The binder covers a patch of an Actinomycetes RNA polymerase sigma subunit where a β-strand runs beside a loop and one end of a helix.

Target sequence: MQRIVTLANAERAKAGCSPLRVNSRVQAAAQAHADDMAARNYYDHTSPDGSSAGDRMKRAGYRPGAWGENIHKSPKDPDTAMRDWMKSPGHRANILNCGYKDFGVGVNLSGNGPWWVQNFATKL

Starting minibinder, 70 residues: MKNKYKVTFEDKKGKEVTLIFDKEKKEVKVSDKSLQSYLDYLSLKYPKVGRMSSALAKKNGLKSDSYQKL

Modelled complex:
Amino acid sequence: MQRIVTLANAERAKAGCSPLRVNSRVQAAAQAHADDMAARNYYDHTSPDGSSAGDRMKRAGYRPGAWGENIHKSPKDPDTAMRDWMKSPGHRANILNCGYKDFGVGVNLSGNGPWWVQNFATKL
Amino acid sequence: MKNKYKVTFEDKKGKEVTLIFDKEKKEVKVSDKSLQSYLDYLSLKYPKVGRMSSALAKKNGLKSDSYQKL
Repeated sequence: MQRIVTLANAERAKAGCSPLRVNSRVQAAAQAHADDMAARNYYDHTSPDGSSAGDRMKRAGYRPGAWGENIHKSPKDPDTAMRDWMKSPGHRANILNCGYKDFGVGVNLSGNGPWWVQNFATKL
Repeated sequence: MKNKYKVTFEDKKGKEVTLIFDKEKKEVKVSDKSLQSYLDYLSLKYPKVGRMSSALAKKNGLKSDSYQKL
């Protein structure tokens, strides 16, 4: 988890963005999604009940305005997960969005994964 | 910036496919024009972006990528 935060903020610094700050509620939402994907073996931004990352953050007690989510499956380590995200334009756009202030990382290392989640947000 | 969602996918060739949903105007656009008619159909069937985007990706072999509320 901490390694992903460090790497994301290094990329943001290169792009001229302020560093993301880990928010415990955003992190709880990200971790819950990683755990749920592992437990129910699905790979999607949308939970089986129809919830989005924004809905999950609200359930965790955070009030998001703008928000984003990156997910990934299979990388065995955080450096690989970050490298893959930065190669992908959609994922990179979330990481380099200077408007986000709050961040959370979820990681589940179950044998059907690993599962990686980044949640980005600005408070409402 | 309210009521807009952006979902990106990667197709089998690694090409980015972008979906924009404007909830207020009830408009859906996809960067791959060959998918637009199917997306229009999905937008009538699924009122939520998450369900719509998941269905588009499943039918067309797109990899989940990023999801934003703008």

All structures and outcomes here are computed by a structure prediction model rather than measured, and real binding may differ.

At the start, the binder's last strand pairs with the target's strand, backbone to backbone, at target W67 and E69. The binder's second helix meets the target loop at D44 and T46, while its first two strands reach the target helix around P89 and G90. Each design mutates the incumbent, the best design so far.

## Design 1: R51→K

Binder R51, in the second helix, only grazes target T46, P48, D49 and G50. With lysine, predicted binding is essentially unchanged, and the starting design remains the incumbent. K51 brushes much the same loop, so trading one positive side chain for another seems to matter little here.

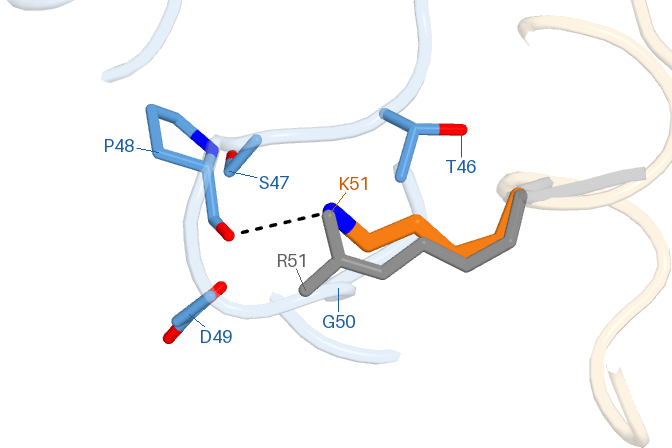
R51→K, with the old side chain in gray, the new one in orange and target T46, P48, D49 and G50 in blue. Each close-up shows one of several predicted models, with close polar atoms joined by dashes; the text goes by what most predictions agree on, which may be fewer bonds.

## Design 2: Y67→M

Binder Y67, in the last strand, rests against target H45 and W67 and pairs its backbone with target E69. The methionine variant is a better predicted binder and becomes the incumbent. M67 keeps these contacts, although binder D65 loses a hydrogen bond to target H91. A flexible, nonpolar side chain may settle against the target's rings more easily than tyrosine does.

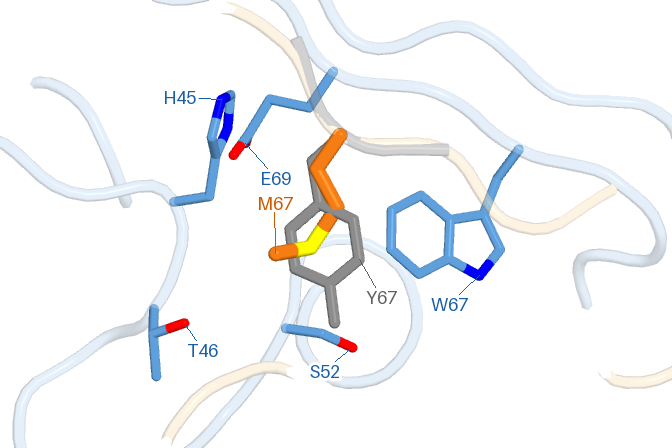
Y67→M beside target H45, W67 and E69.

## Design 3: M67→H

Histidine replaces binder M67, which lies against target H45 and W67. The modelled interaction gets much weaker, and M67 stays. The model can no longer place the binder reliably, so the cause is uncertain. A rigid, polar ring may fit poorly with the strand as it currently sits.

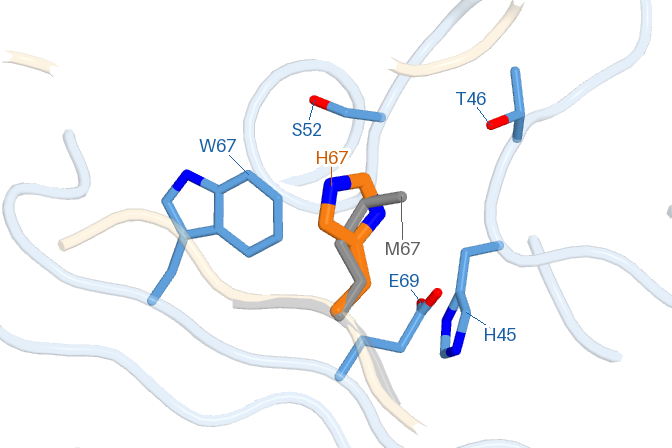
M67→H with target H45, W67 and E69.

## Design 4: D65→L

Binder D65, in the last strand, leans on target H91 and hydrogen-bonds through its backbone to target H45 and H91. Leucine is predicted to boost binding greatly and is carried forward. L65 keeps those contacts and adds backbone pairing with target I71. Binder E16 gains a hydrogen bond to target S88, as does the backbone of binder S64 to target Y43, while binder S66 loses its packing against target G90. Leucine probably avoids the cost of partly burying a charge, and its greater strand propensity may help extend the pairing.

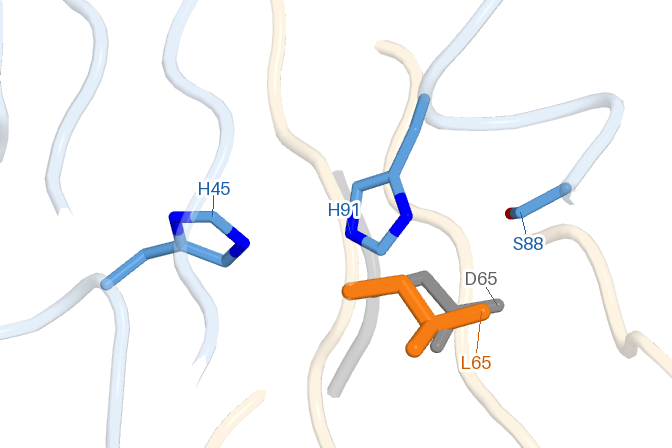
D65→L among target H45, S88 and H91.

## Design 5: M67→R

Binder M67 still contacts target H45 and W67, with its backbone bonded to target E69 and N94. The arginine variant is far inferior by the score and is dropped. No dependable binding geometry emerges. A long, charged side chain may be hard to accommodate beside these rings.

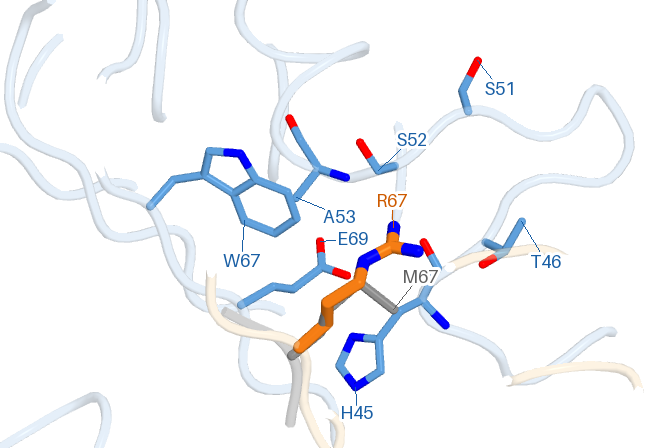
M67→R, overlaid on the earlier design's pose, near target H45, W67 and E69.

## Design 6: M67→N

Asparagine puts a short amide where binder M67 meets target H45 and W67. Predicted binding is sharply reduced, and the incumbent stands. The binder's placement is too uncertain to read contacts from. In this sequence context, the strand may depend on methionine's packing to stay seated.

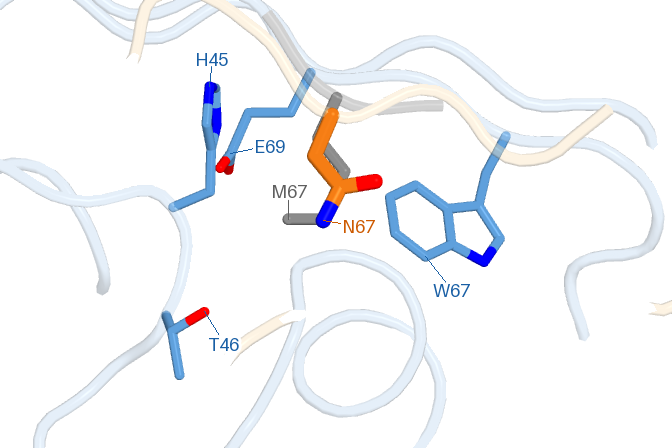
M67→N, superimposed on the earlier design's pose, with target H45, W67 and E69.

## Design 7: L65→Y

Binder L65 sits against target H91, its backbone bonded to target H45, H91 and I71. Tyrosine makes a much poorer predicted binder, so leucine is kept. The model finds no convincing arrangement of the complex. The space by target H91 may suit a medium aliphatic group but be too tight for a phenol ring.

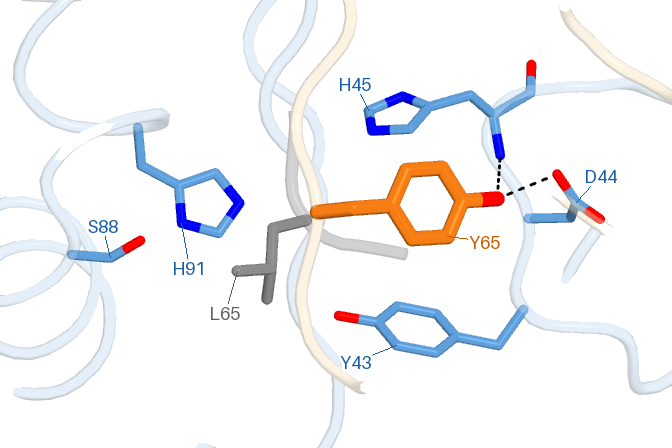
L65→Y near target Y43, H45, S88 and H91.

## Design 8: S54→E

Binder S54, in the second helix, hydrogen-bonds to target D44. Glutamate is predicted to diminish binding greatly and is not retained. The complex is poorly defined, but chemistry suggests a cause: the mutation removes a small hydrogen-bond donor and puts a negative charge next to an aspartate.

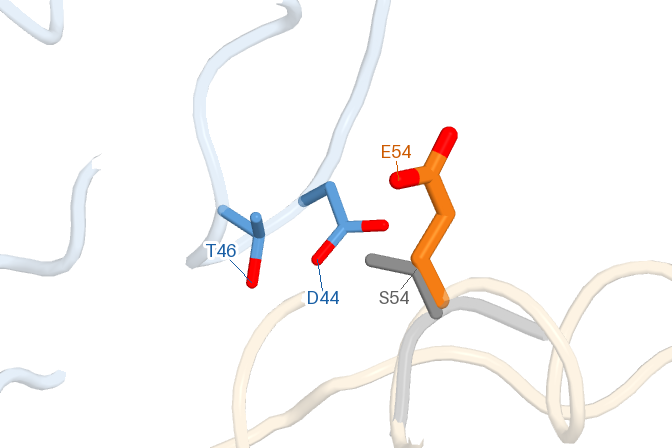
S54→E, laid onto the earlier design's pose, beside target D44 and T46.

## Design 9: Q68→V

Binder Q68, in the last strand, hydrogen-bonds to target N94 and Y100. With valine the modelled interaction gets far weaker, and Q68 stays. V68 touches target G68 but makes neither bond, and binder S66 no longer rests on target H91. Valine favors strands, yet that apparently cannot make up for the reach and polarity of glutamine.

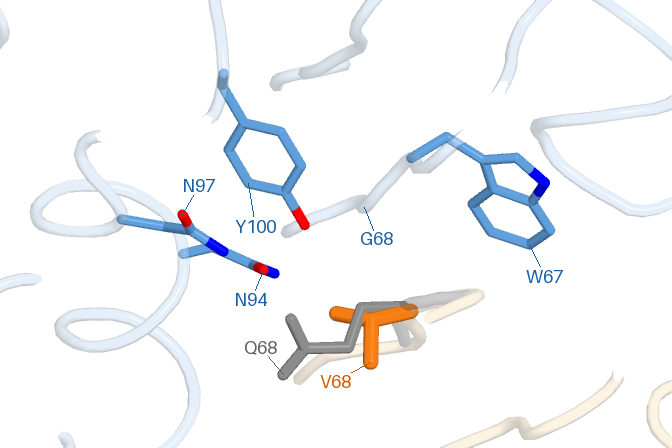
Q68→V with target G68, N94 and Y100.

## Design 10: Y5→F

Binder Y5, in the first strand, makes only glancing contact with target W67. Removing its hydroxyl gives a design far inferior by the score, and the incumbent holds. The variant has no reliable docked position. So faint an original contact does not explain so large a loss.

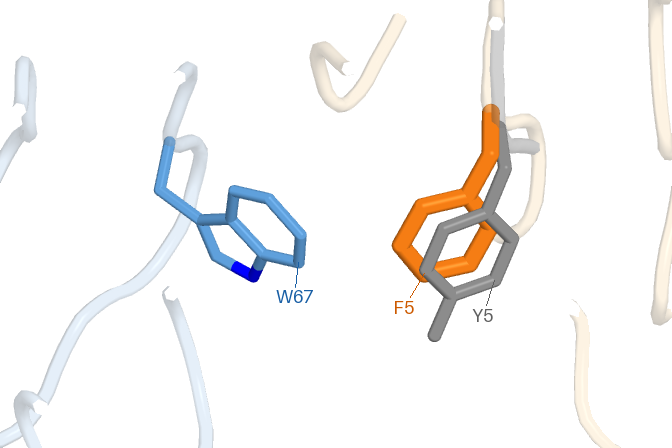
Y5→F, overlaid on the earlier design's pose, near target W67.

## Design 11: S64→P

Binder S64, early in the last strand, hydrogen-bonds through its backbone to target Y43. With proline, predicted binding is improved, and this design becomes the incumbent. In place of that bond, P64 nestles against target Y43 and I71. Its nonpolar ring plausibly suits these aromatic and aliphatic neighbors, and its restricted backbone may steady the strand.

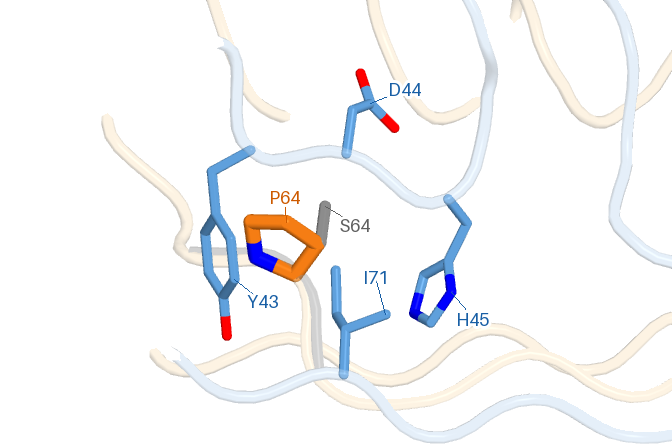
S64→P beside target Y43 and I71.

## Design 12: T18→V

Binder T18, in the second strand, has no lasting contact with the target. Valine is about level by the score and is not carried forward. V18 also stays clear of the target, which probably explains why this similarly shaped residue makes little difference.

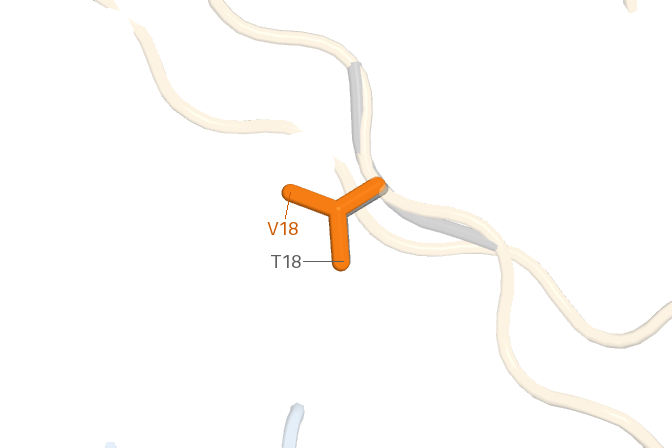
T18→V, with no target residue near enough to be drawn.

## Design 13: S66→N

Binder S66, midway along the last strand, touches target H91 and hydrogen-bonds to the backbone of target G90, while its own backbone bonds to target H45. Asparagine yields a much poorer predicted binder, so serine stays. N66 keeps the hydrogen bonds but shifts its packing to target G90. Binder T8 loses contact with G90 and binder E16 with target S88, while binder Y5 and Q68 gain contact with target W67 and G68, respectively. The larger side chain may push the binder's first two strands off the target helix.

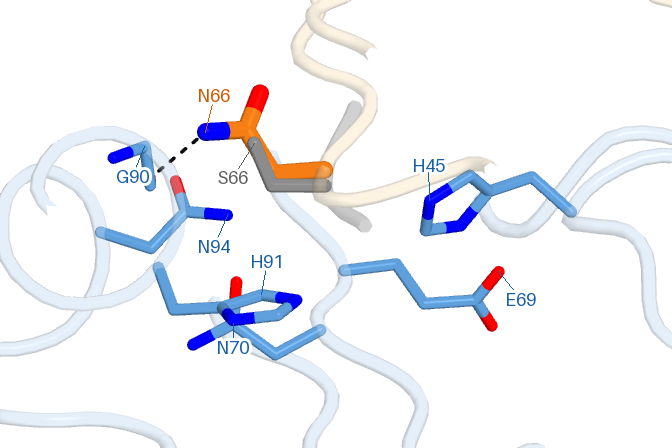
S66→N among target H45, G90, H91 and N94.

## Design 14: S66→P

Proline replaces the same binder serine, with its links to target H45, G90 and H91. Predicted binding is greatly reduced, and S66 is kept. The model does not settle on a trustworthy complex. Proline lacks both the hydroxyl and the backbone NH, and may distort the middle of the paired strand.

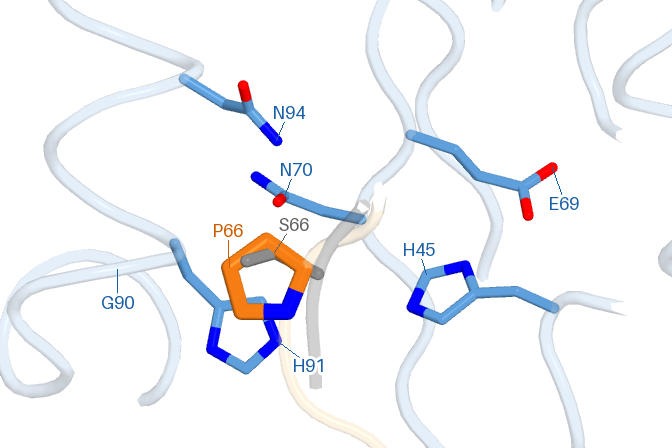
S66→P with target H45, G90, H91 and N94.

## Design 15: S53→A

Binder S53, in the second helix, just brushes target T46. Alanine leaves the modelled interaction about as strong, and the incumbent remains. A53 has no persistent target contact, and binder R51 loses its hydrogen bond to the backbone of target D49. Neither that bond nor the serine hydroxyl appears to contribute much.

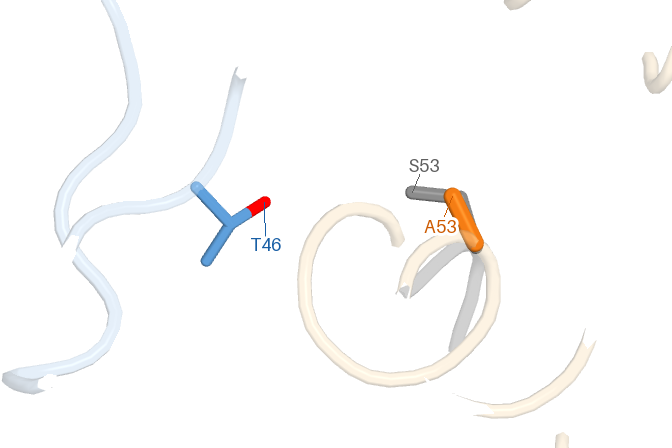
S53→A near target T46.

## Design 16: R51→Q

In the incumbent, binder R51 hydrogen-bonds to the backbone of target P48 and D49. With glutamine, predicted binding is about the same, so R51 stays. Q51 merely skims target T46, and binder E16 loses its packing against target S88. Arginine's bonds may be worth little because water can satisfy the same loop backbone.

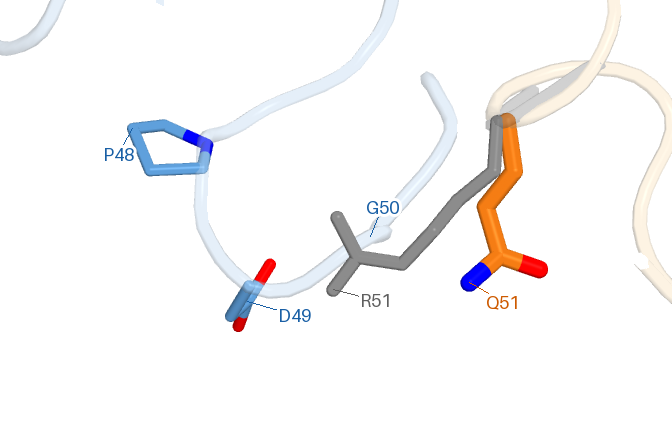
R51→Q beside target P48, D49 and G50.

## Design 17: M67→N

This mutation recurs, now in a binder carrying P64. Binder M67 lies against target H45 and W67 and pairs with target E69. The variant is roughly equal by the score, and methionine is retained. N67 preserves those contacts and adds a backbone hydrogen bond to target N94, while binder Q68 loses its bond to N94 and binder R51 its bond to target D49. The same mutation was very costly in design 6, and the backgrounds differ only by S64→P. Proline may therefore anchor the strand well enough to make it less reliant on methionine.

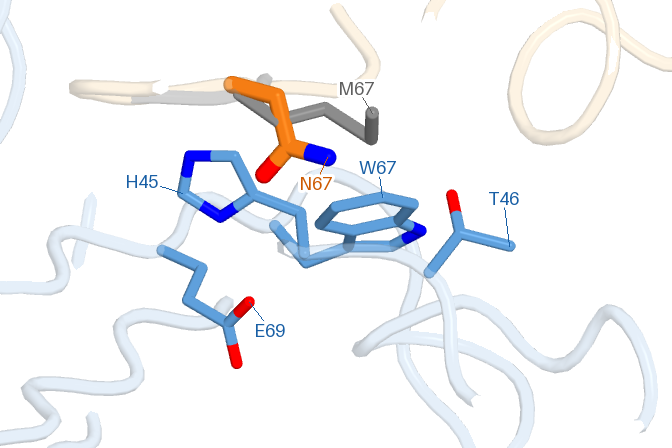
M67→N with target H45, W67 and E69.

## Design 18: K69→R

Binder K69, at the end of the last strand, pairs its backbone with target W67 and lies against that residue. Arginine leaves predicted binding effectively unchanged and is not adopted. R69 keeps these contacts and adds a hydrogen bond to the backbone of target G65, while binder Y5 gains packing against target W67. The backbone pairing and long side chain that both residues offer probably matter more than these additions.

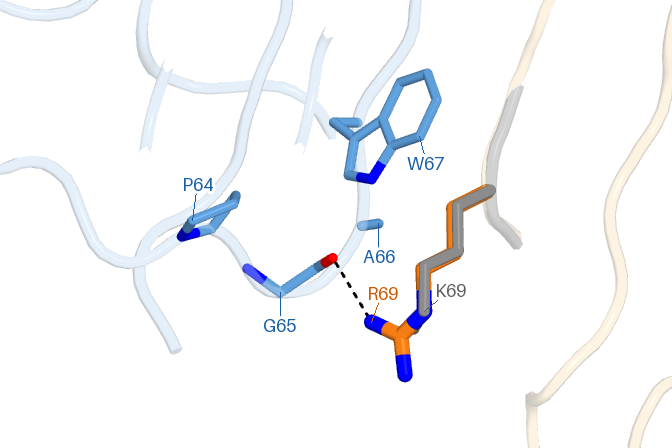
K69→R beside target G65, A66 and W67.

## The final design

The best design overall is design 11, which carries Y67→M, D65→L and S64→P. It is a far better predicted binder than the start, and its interface is modelled with confidence.

Final sequence: MKNKYKVTFEDKKGKEVTLIFDKEKKEVKVSDKSLQSYLDYLSLKYPKVGRMSSALAKKNGLKPLSMQKL

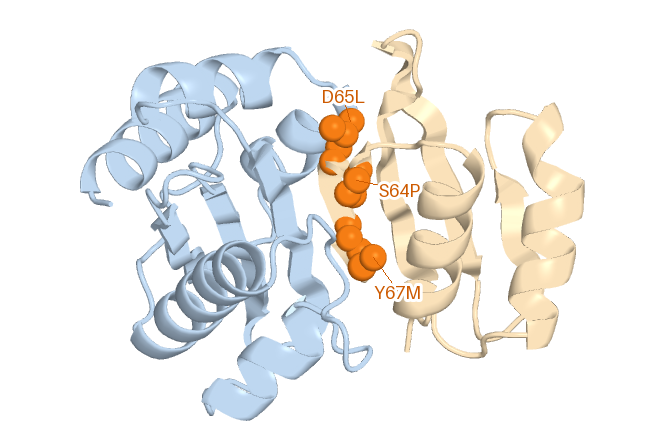
The whole final complex, with the target in pale blue, the binder in pale orange and the side chains that differ from the start as orange spheres.

## What this target wants from a binder

The predictions favor a binder strand whose positions 65, 67 and 69 pair with the backbone of target I71, E69 and W67. Along it they favor nonpolar side chains of modest size: proline at binder 64 against target Y43 and I71, leucine at 65 against target H91, and methionine at 67 against target H45 and W67. Leucine brings the largest predicted gain. Lysine and arginine serve about equally at binder 69.

Polar residues are favored where they have specific partners: a small serine at binder 66 by target G90, glutamine at 68 reaching target N94 and Y100, and serine at 54 facing target D44. Binder positions 18, 51 and 53 tolerate the mutations tried, without benefit.

The predictions disfavor aspartate or tyrosine at binder 65, asparagine or proline at 66, valine at 68 and glutamate at 54. They also disfavor phenylalanine at binder 5, for reasons the contacts do not show. At binder 67, histidine and arginine are costly in the backgrounds tried, and asparagine is tolerated only once P64 is present.